Interviewer: What is the target, and where does the binder sit?

Designer: It is an ASCH domain-containing protein from Deinococcus. A helical minibinder of 94 residues lies against a helical stretch and the neighboring loop. All structures here are computed, so read every effect on binding as a prediction, not a measurement.

Interviewer: Here is the target sequence: MTRTEIRGLTLRHPWAWAFQTAGKDVENRTWHPSRQGGSVGMFLALHGGSDKINSDYANEIMDALVWMEWQGCNLPSIHPNSLSAVVHSGIIAVAQLVDVRRDSPSPWAAQNQYHWCLKVTPLPEAVPHRGAQGLWTLEPEALARVRELYQAVSA

And the starting binder: MKNKVYDLIDKLEKSKNAADKMEKVIEKITDKFGLDDQKKYLDKSEELRKKSKDPDPKNIRDLYQLILYRIVFNADGKELKELLKEVKKQLKKD

Computed backbone of the complex, before any changes:
């Protein structure tokens, strides 16, 4: 695979699933990627965080799902006793950062945020990995696996 | 108790005129217990219903089912008792 640098980025549920499945194309952050050595054209390993979901987090997830249904997204069958259909942990996609704006017209763009505009490529299987804050460095074995899986699904 | 109410909501979503029935349950519960955060989604859903020619739209039934699930998840004993009463009432209308 290429020597292209891929940095990890940890996402809360169900937003990892939303990038993977629902057409989410903007990540909202209070900081520009250049604060941590990132720039337009870079690649991200999109990482869904821990699958340990307490009741407050379950409420956060359900609020996001109601918002997504209101926006016309196709959601899987979801029951509050099992959120697994939208809780996808590990590295689940590779994205290219194609622009950073504060005025993205995407419905996924939040007010008063940097809009990281992404071209998302889901991986055929998740790569297990712990998350971290910000743009983080993948462990060498995980990086190799992510590159392998990404090459397999991209032309 | 919560599981029983979830099961009845599932039956309600499959019943005749489900969107109207579910809307009435949501209205009753959000009004009685002051659930403003859930009531805002009900108010917004009227825009979606106006755009649909289907009198019982699936996207609205799905939205209302999620709202009801959210309400049951957070319900205390009083809210749950009232939810059970209102869901059963709407199921009997067929």
């Amino acid at each position: 695979m290429t020597r292209t640098e891929i940095r990890g980025l940890t996402l809360r549920h169900p937003w990892a699933w939303a990038f993977q499945t629902a057409g989410k194309d903007v990540e909202n952050r209070t900081w520009h990627p250049s604060r941590q050595g990132g720039s337009v054209g870079m690649f991200l390993a999109l990482h869904g965080g821990s699958d340990k979901i307490n009741s407050d987090y379950a409420n956060e997830i359900m609020d996001a799902l109601v918002w997504m249904e209101w926006q016309g997204c196709n959601l899987p069958s979801i029951h509050p006793n099992s959120l697994s259909a939208v809780v996808h942990s590990g590295i689940i996609a590779v994205a290219q950062l194609v622009d950073v704006r504060r005025d993205s017209p995407s419905p996924w763009a939040a007010q008063n945020q940097y809009h990281w505009c992404l071209k998302v490529t889901p991986l055929p299987e998740a790569v297990p990995h712990r998350g971290a804050q910000g743009l983080w460095t993948l462990e060498p074995e995980a990086l190799a696996r992510v590159r392998e899986l990404y090459q397999a699904v991209s032309a | 108790m919560k599981n029983k109410v979830y099961d009845l909501i599932d039956k309600l979503e499959k019943s005749k005129n489900a969107a109207d029935k579910m809307e009435k349950v949501i209205e009753k519960i959000t009004d009685k217990f002051g659930l403003d955060d859930q009531k805002k989604y009900l108010d917004k859903s009227e825009e979606l219903r106006k755009k649909s020619k289907d009198p019982d739209p699936k996207n609205i039934r799905d939205l209302y089912q999620l709202i009801l699930y959210r309400i049951v998840f957070n319900a205390d004993g009083k809210e749950l008792k009232e939810l059970l009463k209102e869901v059963k009432k709407q199921l009997k209308k067929d």

How do they meet?

Designer: The binder's fourth helix runs along the target from S55 to W70, past the acidic D63 and E69. Its third helix meets target V66 and W70, and its first reaches the target loop at H79, P80 and N81.

Interviewer: What does the first step, F73V, do?

Designer: It ranks about level with the start and is not kept. On the fourth helix, the binder's F73 rests against target S55, A58, N59 and M62. Valine meets target P80 instead, while binder N74 settles against target N59, which may compensate.

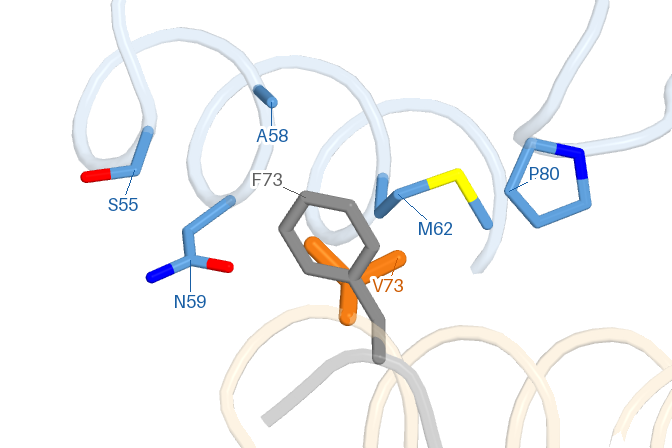
F73V, with the old side chain gray, the new one orange, and target S55, A58, N59, M62 and P80 blue. Dashes in these pictures mark polar contacts in a single prediction; a bond that most other predictions lack is treated as absent in the text.

Interviewer: And E46K, on the third helix?

Designer: It is expected to enhance affinity greatly, giving the best design so far. Neither side chain holds a steady contact with the target, but nearby, binder Y41 gains a hydrogen bond to target D63, and binder S45 to target W70. The effect seems indirect: a positive charge may suit this acidic surface better than a negative one.

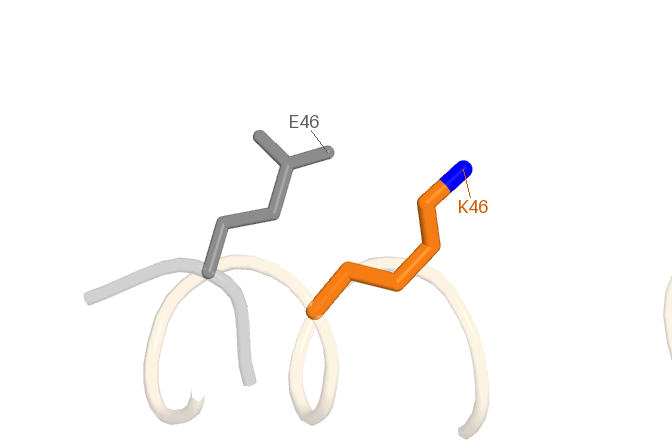
E46K, with no target residue close enough to draw.

Interviewer: With K46 in place, how does D62R fare?

Designer: Predicted binding hardly moves, so aspartate stays. On the fourth helix, binder D62 sits near the like charge of target E69. Arginine makes a salt bridge there and hydrogen bonds to the target backbone at L75 and P76. Those contacts look favorable and leave the tie unexplained.

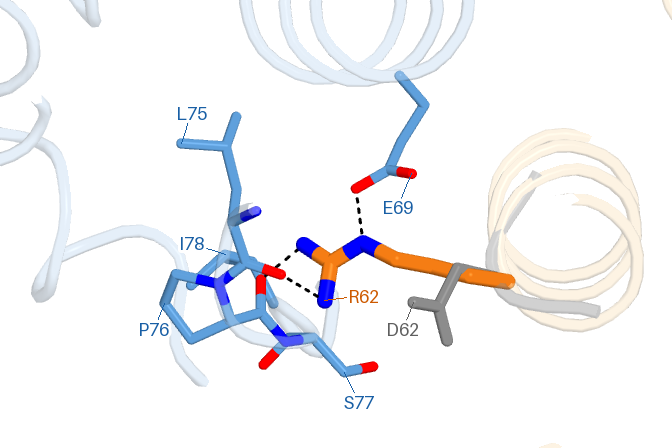
D62R beside target E69, L75, P76, S77 and I78.

Interviewer: What about F73H?

Designer: It comes out about even in the prediction and is set aside. Histidine gives up phenylalanine's contacts with target A58, N59 and P80, but stays against M62 and hydrogen bonds to S55. That polar bond may offset the lost packing.

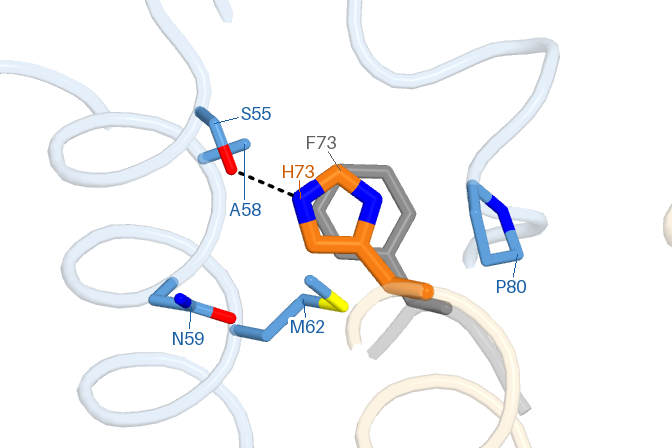
F73H among target S55, A58, N59, M62 and P80.

Interviewer: The next step combines D10H, S45Q and D62K. What happens?

Designer: It ranks far lower than the best design so far. Binder position 10, on the first helix, loses its hydrogen bond to target H79, and Q45 leans on target W70 without serine's hydrogen bond. Binder K62 reaches the backbone of target L75, while binder L63 leaves target W70. The lost bonds may matter, but no edit can be blamed alone.

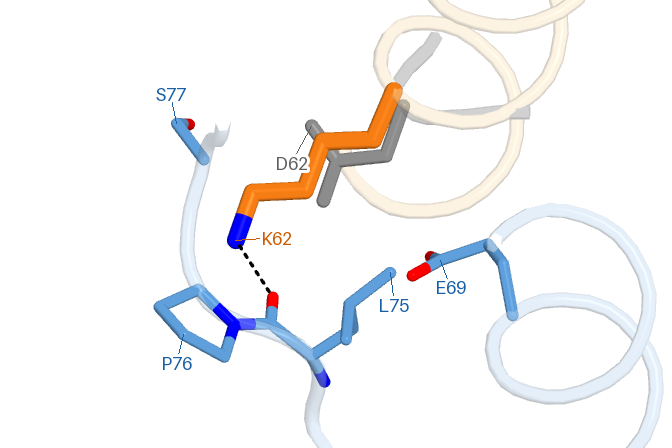
D62K near target E69, L75, P76 and S77.

Interviewer: And F73A by itself?

Designer: That is predicted to diminish binding sharply. Phenylalanine spans the target patch from S55 to M62 and over to P80, whereas alanine makes no lasting contact. Since valine and histidine are tolerated, the likely requirement is a side chain large enough to reach the target.

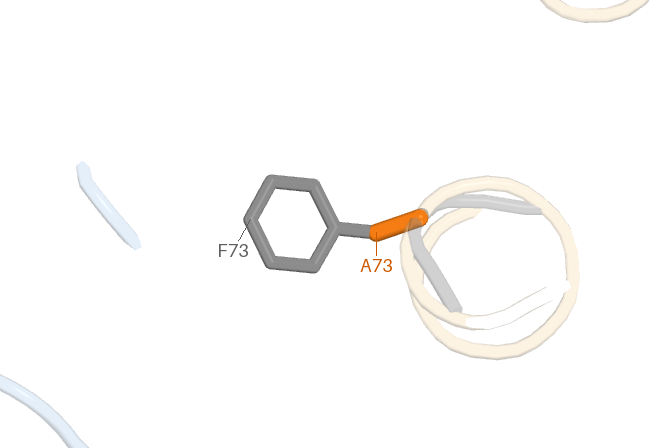
F73A, with the old binder laid onto the new pose and no target residue close enough to draw.

Interviewer: How do Y6F, K44R and Y69F do together?

Designer: Expected affinity is about unchanged, and none is carried forward. Both binder rings still lie on target P80, with position 6 adding target H79 and N81 and position 69 losing H79. Arginine, like lysine, rests on target W70. The tyrosine hydroxyls appear dispensable in this combination.

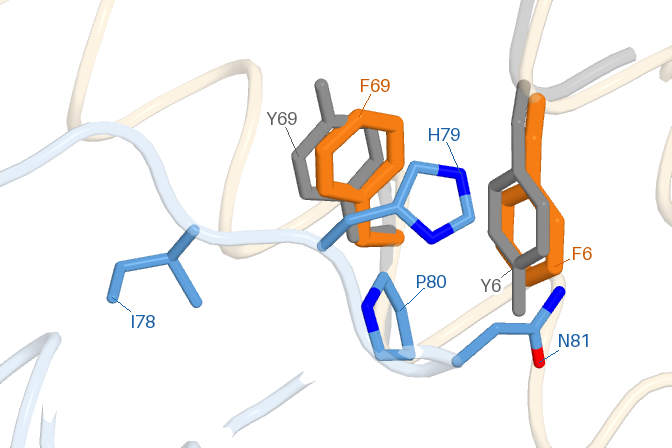
Y69F and Y6F by target I78, H79, P80 and N81.

Interviewer: What of L48M, D62V and F73I?

Designer: They come out behind in the prediction. Methionine preserves the contact with target W70, and valine sits against target E69 without aspartate's like charge. Isoleucine retains only target M62 from the ring's broad footprint. That loss could contribute, though valine's tolerance at 73 argues against size alone as the cause.

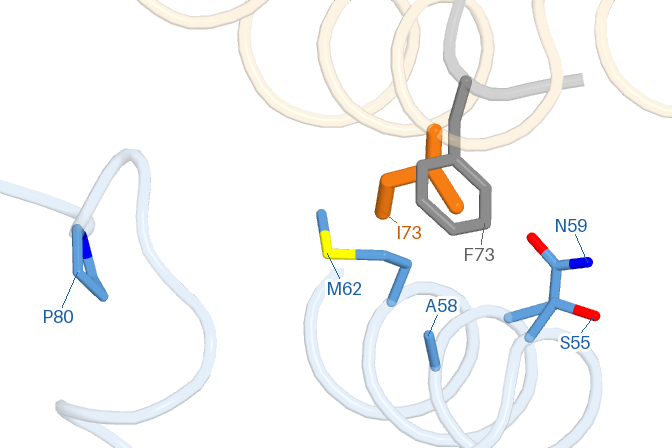
F73I with target S55, A58, N59, M62 and P80.

Interviewer: And D62P, L66E and F73L, all on the fourth helix?

Designer: This set is expected to reduce affinity greatly. Binder position 66 leaves the hydrophobic target L65 and V66 to hydrogen bond with S77 and the I78 backbone. Proline only grazes the target, and leucine at 73 loses target S55 and M62. A charge facing a nonpolar patch and a proline within a helix are both plausible costs.

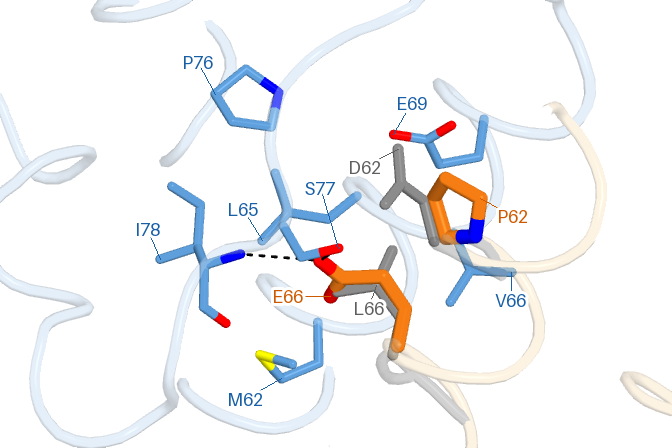
L66E and D62P near target L65, V66, E69, S77 and I78.

Interviewer: What comes of Y41K, D62R and R70Q?

Designer: The trio is predicted to boost binding, and joins K46 in the best design so far. Binder K41 replaces tyrosine's hydrogen bond to target D63 with a salt bridge, still lying along target V66 and W70. Binder Q70 trades arginine's salt bridge for hydrogen bonds to target N59 and D63, and binder R62 removes the like charge beside target E69. D62R alone was neutral, so the gain probably involves the other edits or the combination.

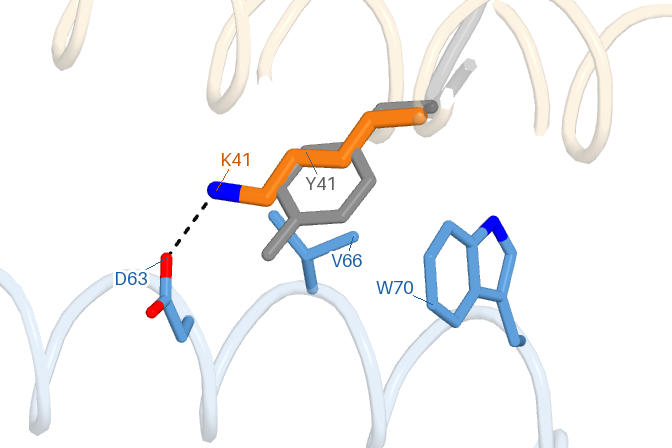
Y41K with target D63, V66 and W70.

Interviewer: From there, what do S45A, L48A and F73D do?

Designer: They rank far lower. The binder cannot be placed reliably, so its new contacts are unknown. Before, binder S45 and L48 both engaged target W70, and binder F73 covered the patch around target A58 and M62. Trimming the former and putting a charge in place of the ring may weaken both areas at once.

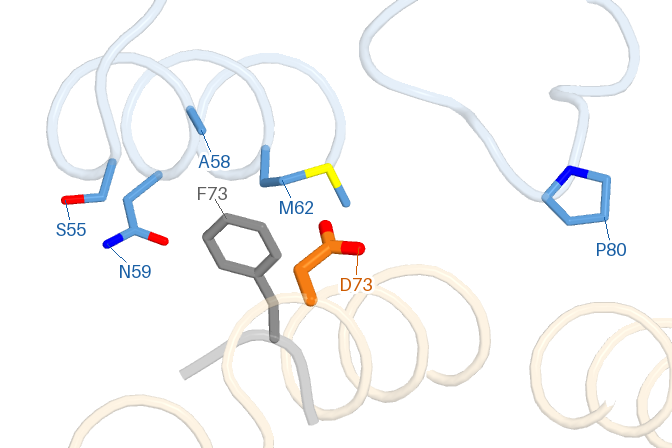
F73D with target S55, A58, N59, M62 and P80.

Interviewer: How about K41R, L63F and Q65L?

Designer: In the prediction, this step comes out behind. Binder positions 41 and 63 keep their partners, and the new leucine just brushes target S77. Binder R62 gains a salt bridge to target E69, but binder S45 loses its hydrogen bond to target W70, and binder L66 slips off target L65. The bulkier side chains may disturb their neighbors' fit.

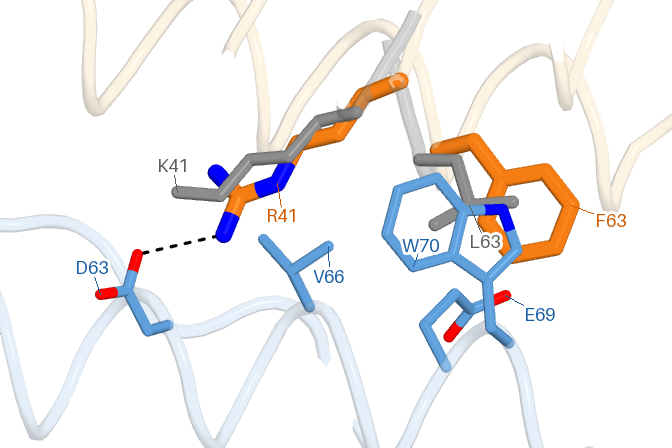
K41R and L63F against target D63, V66, E69 and W70.

Interviewer: And D7E, on the first helix?

Designer: No real change in affinity is expected, so it is dropped. Neither acid steadily touches the target. Elsewhere, binder R62 forms a salt bridge with target E69, without evident benefit.

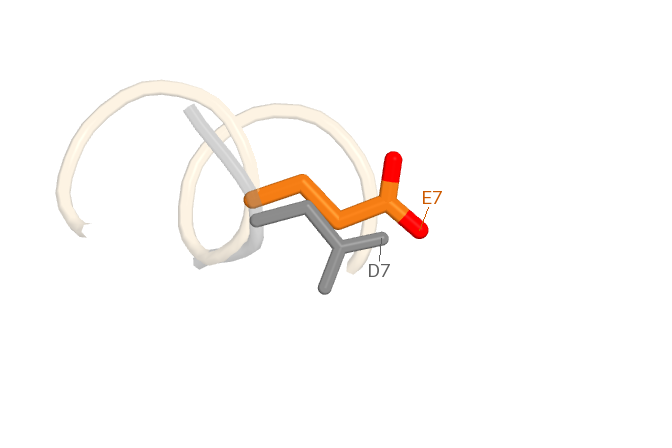
D7E, with no target residue near enough to show.

Interviewer: What happens with L63F, L66N and Q70N?

Designer: They are predicted to diminish binding substantially. Phenylalanine keeps leucine's contacts with target E69 and W70. However, binder N66 only skims the surface where leucine lay against target L65 and V66, and binder N70 loses the hydrogen bonds to target N59 and D63. Asparagine may be too polar at 66 and too short at 70, though this step cannot separate the effects.

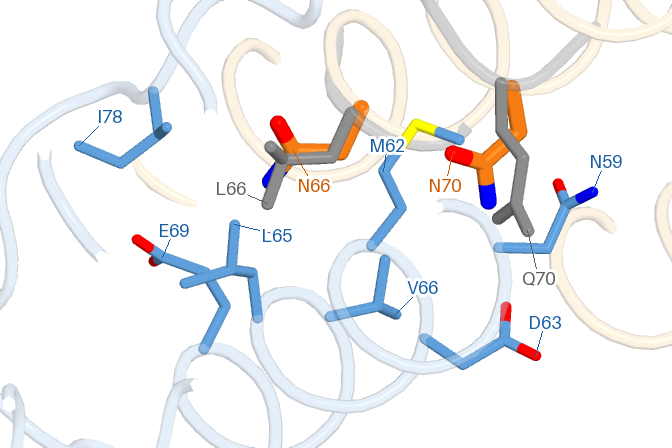
Q70N and L66N facing target N59, M62, D63, L65 and V66.

Interviewer: What does L48F do on the third helix?

Designer: It ranks about the same, and leucine stays. Either side chain rests against target W70, so an aromatic ring seems to add little.

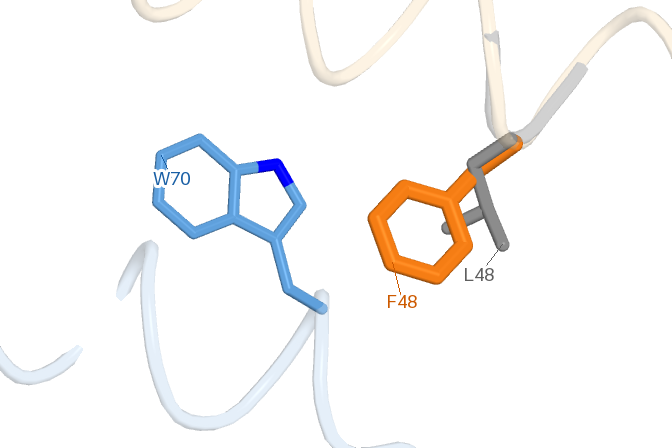
L48F beside target W70.

Interviewer: And Y6S?

Designer: The prediction is roughly a tie, so tyrosine remains. Serine gives up the ring's contacts with target H79 and P80, suggesting they contribute little, perhaps because binder Y69 also covers that part of the loop.

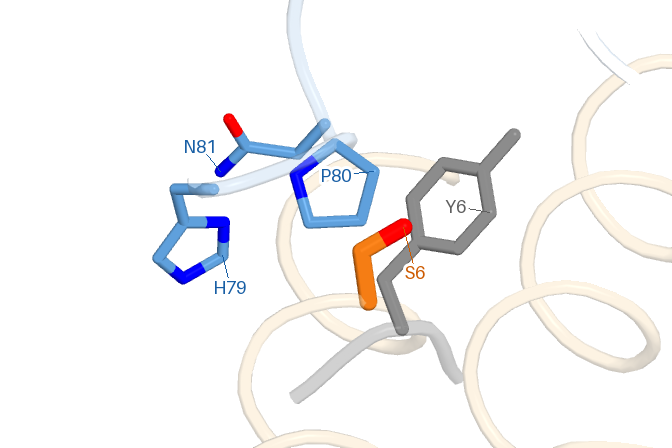
Y6S near target H79, P80 and N81.

Interviewer: Which design is best overall?

Designer: The one carrying Y41K, E46K, D62R and R70Q, which ranks far higher than the start and has a confidently predicted interface. Its sequence is: MKNKVYDLIDKLEKSKNAADKMEKVIEKITDKFGLDDQKKKLDKSKELRKKSKDPDPKNIRRLYQLILYQIVFNADGKELKELLKEVKKQLKKD

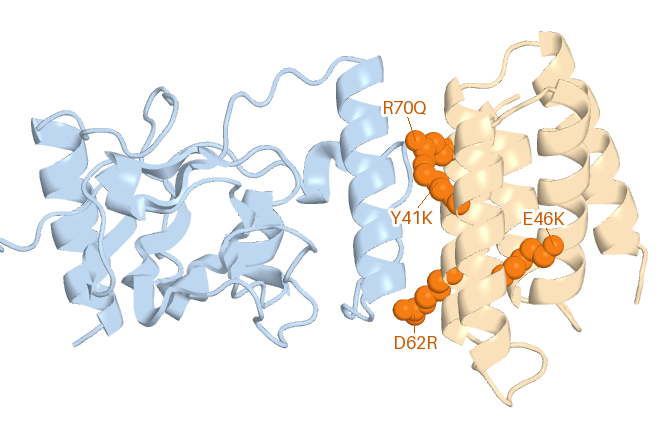
The final complex, with the target pale blue, the binder pale orange, and side chains that differ from the start as orange spheres.

Interviewer: So what does this target want from a binder?

Designer: The predictions favor hydrophobic packing from the third and fourth helices, with positive or neutral polar groups near the target's acids. Lysine at binder 46 has the clearest support, despite making no steady contact. Binder K41 and Q70, both engaging target D63, are favored as a set with binder R62.

For packing, they favor leucine at binder 66 against target L65 and V66, and binder S45, L48 and L63 around target W70, though that evidence comes mostly from combined edits. Binder 73 needs reach: phenylalanine serves, and histidine and valine each tie with it. Binder positions 6 and 7 look permissive.

Avoid alanine at 73. Judging from the combinations, also be wary of aspartate there, polar residues at 66, a shortened side chain at 70, proline at 62, and losing the hydrogen bond from binder S45 to target W70.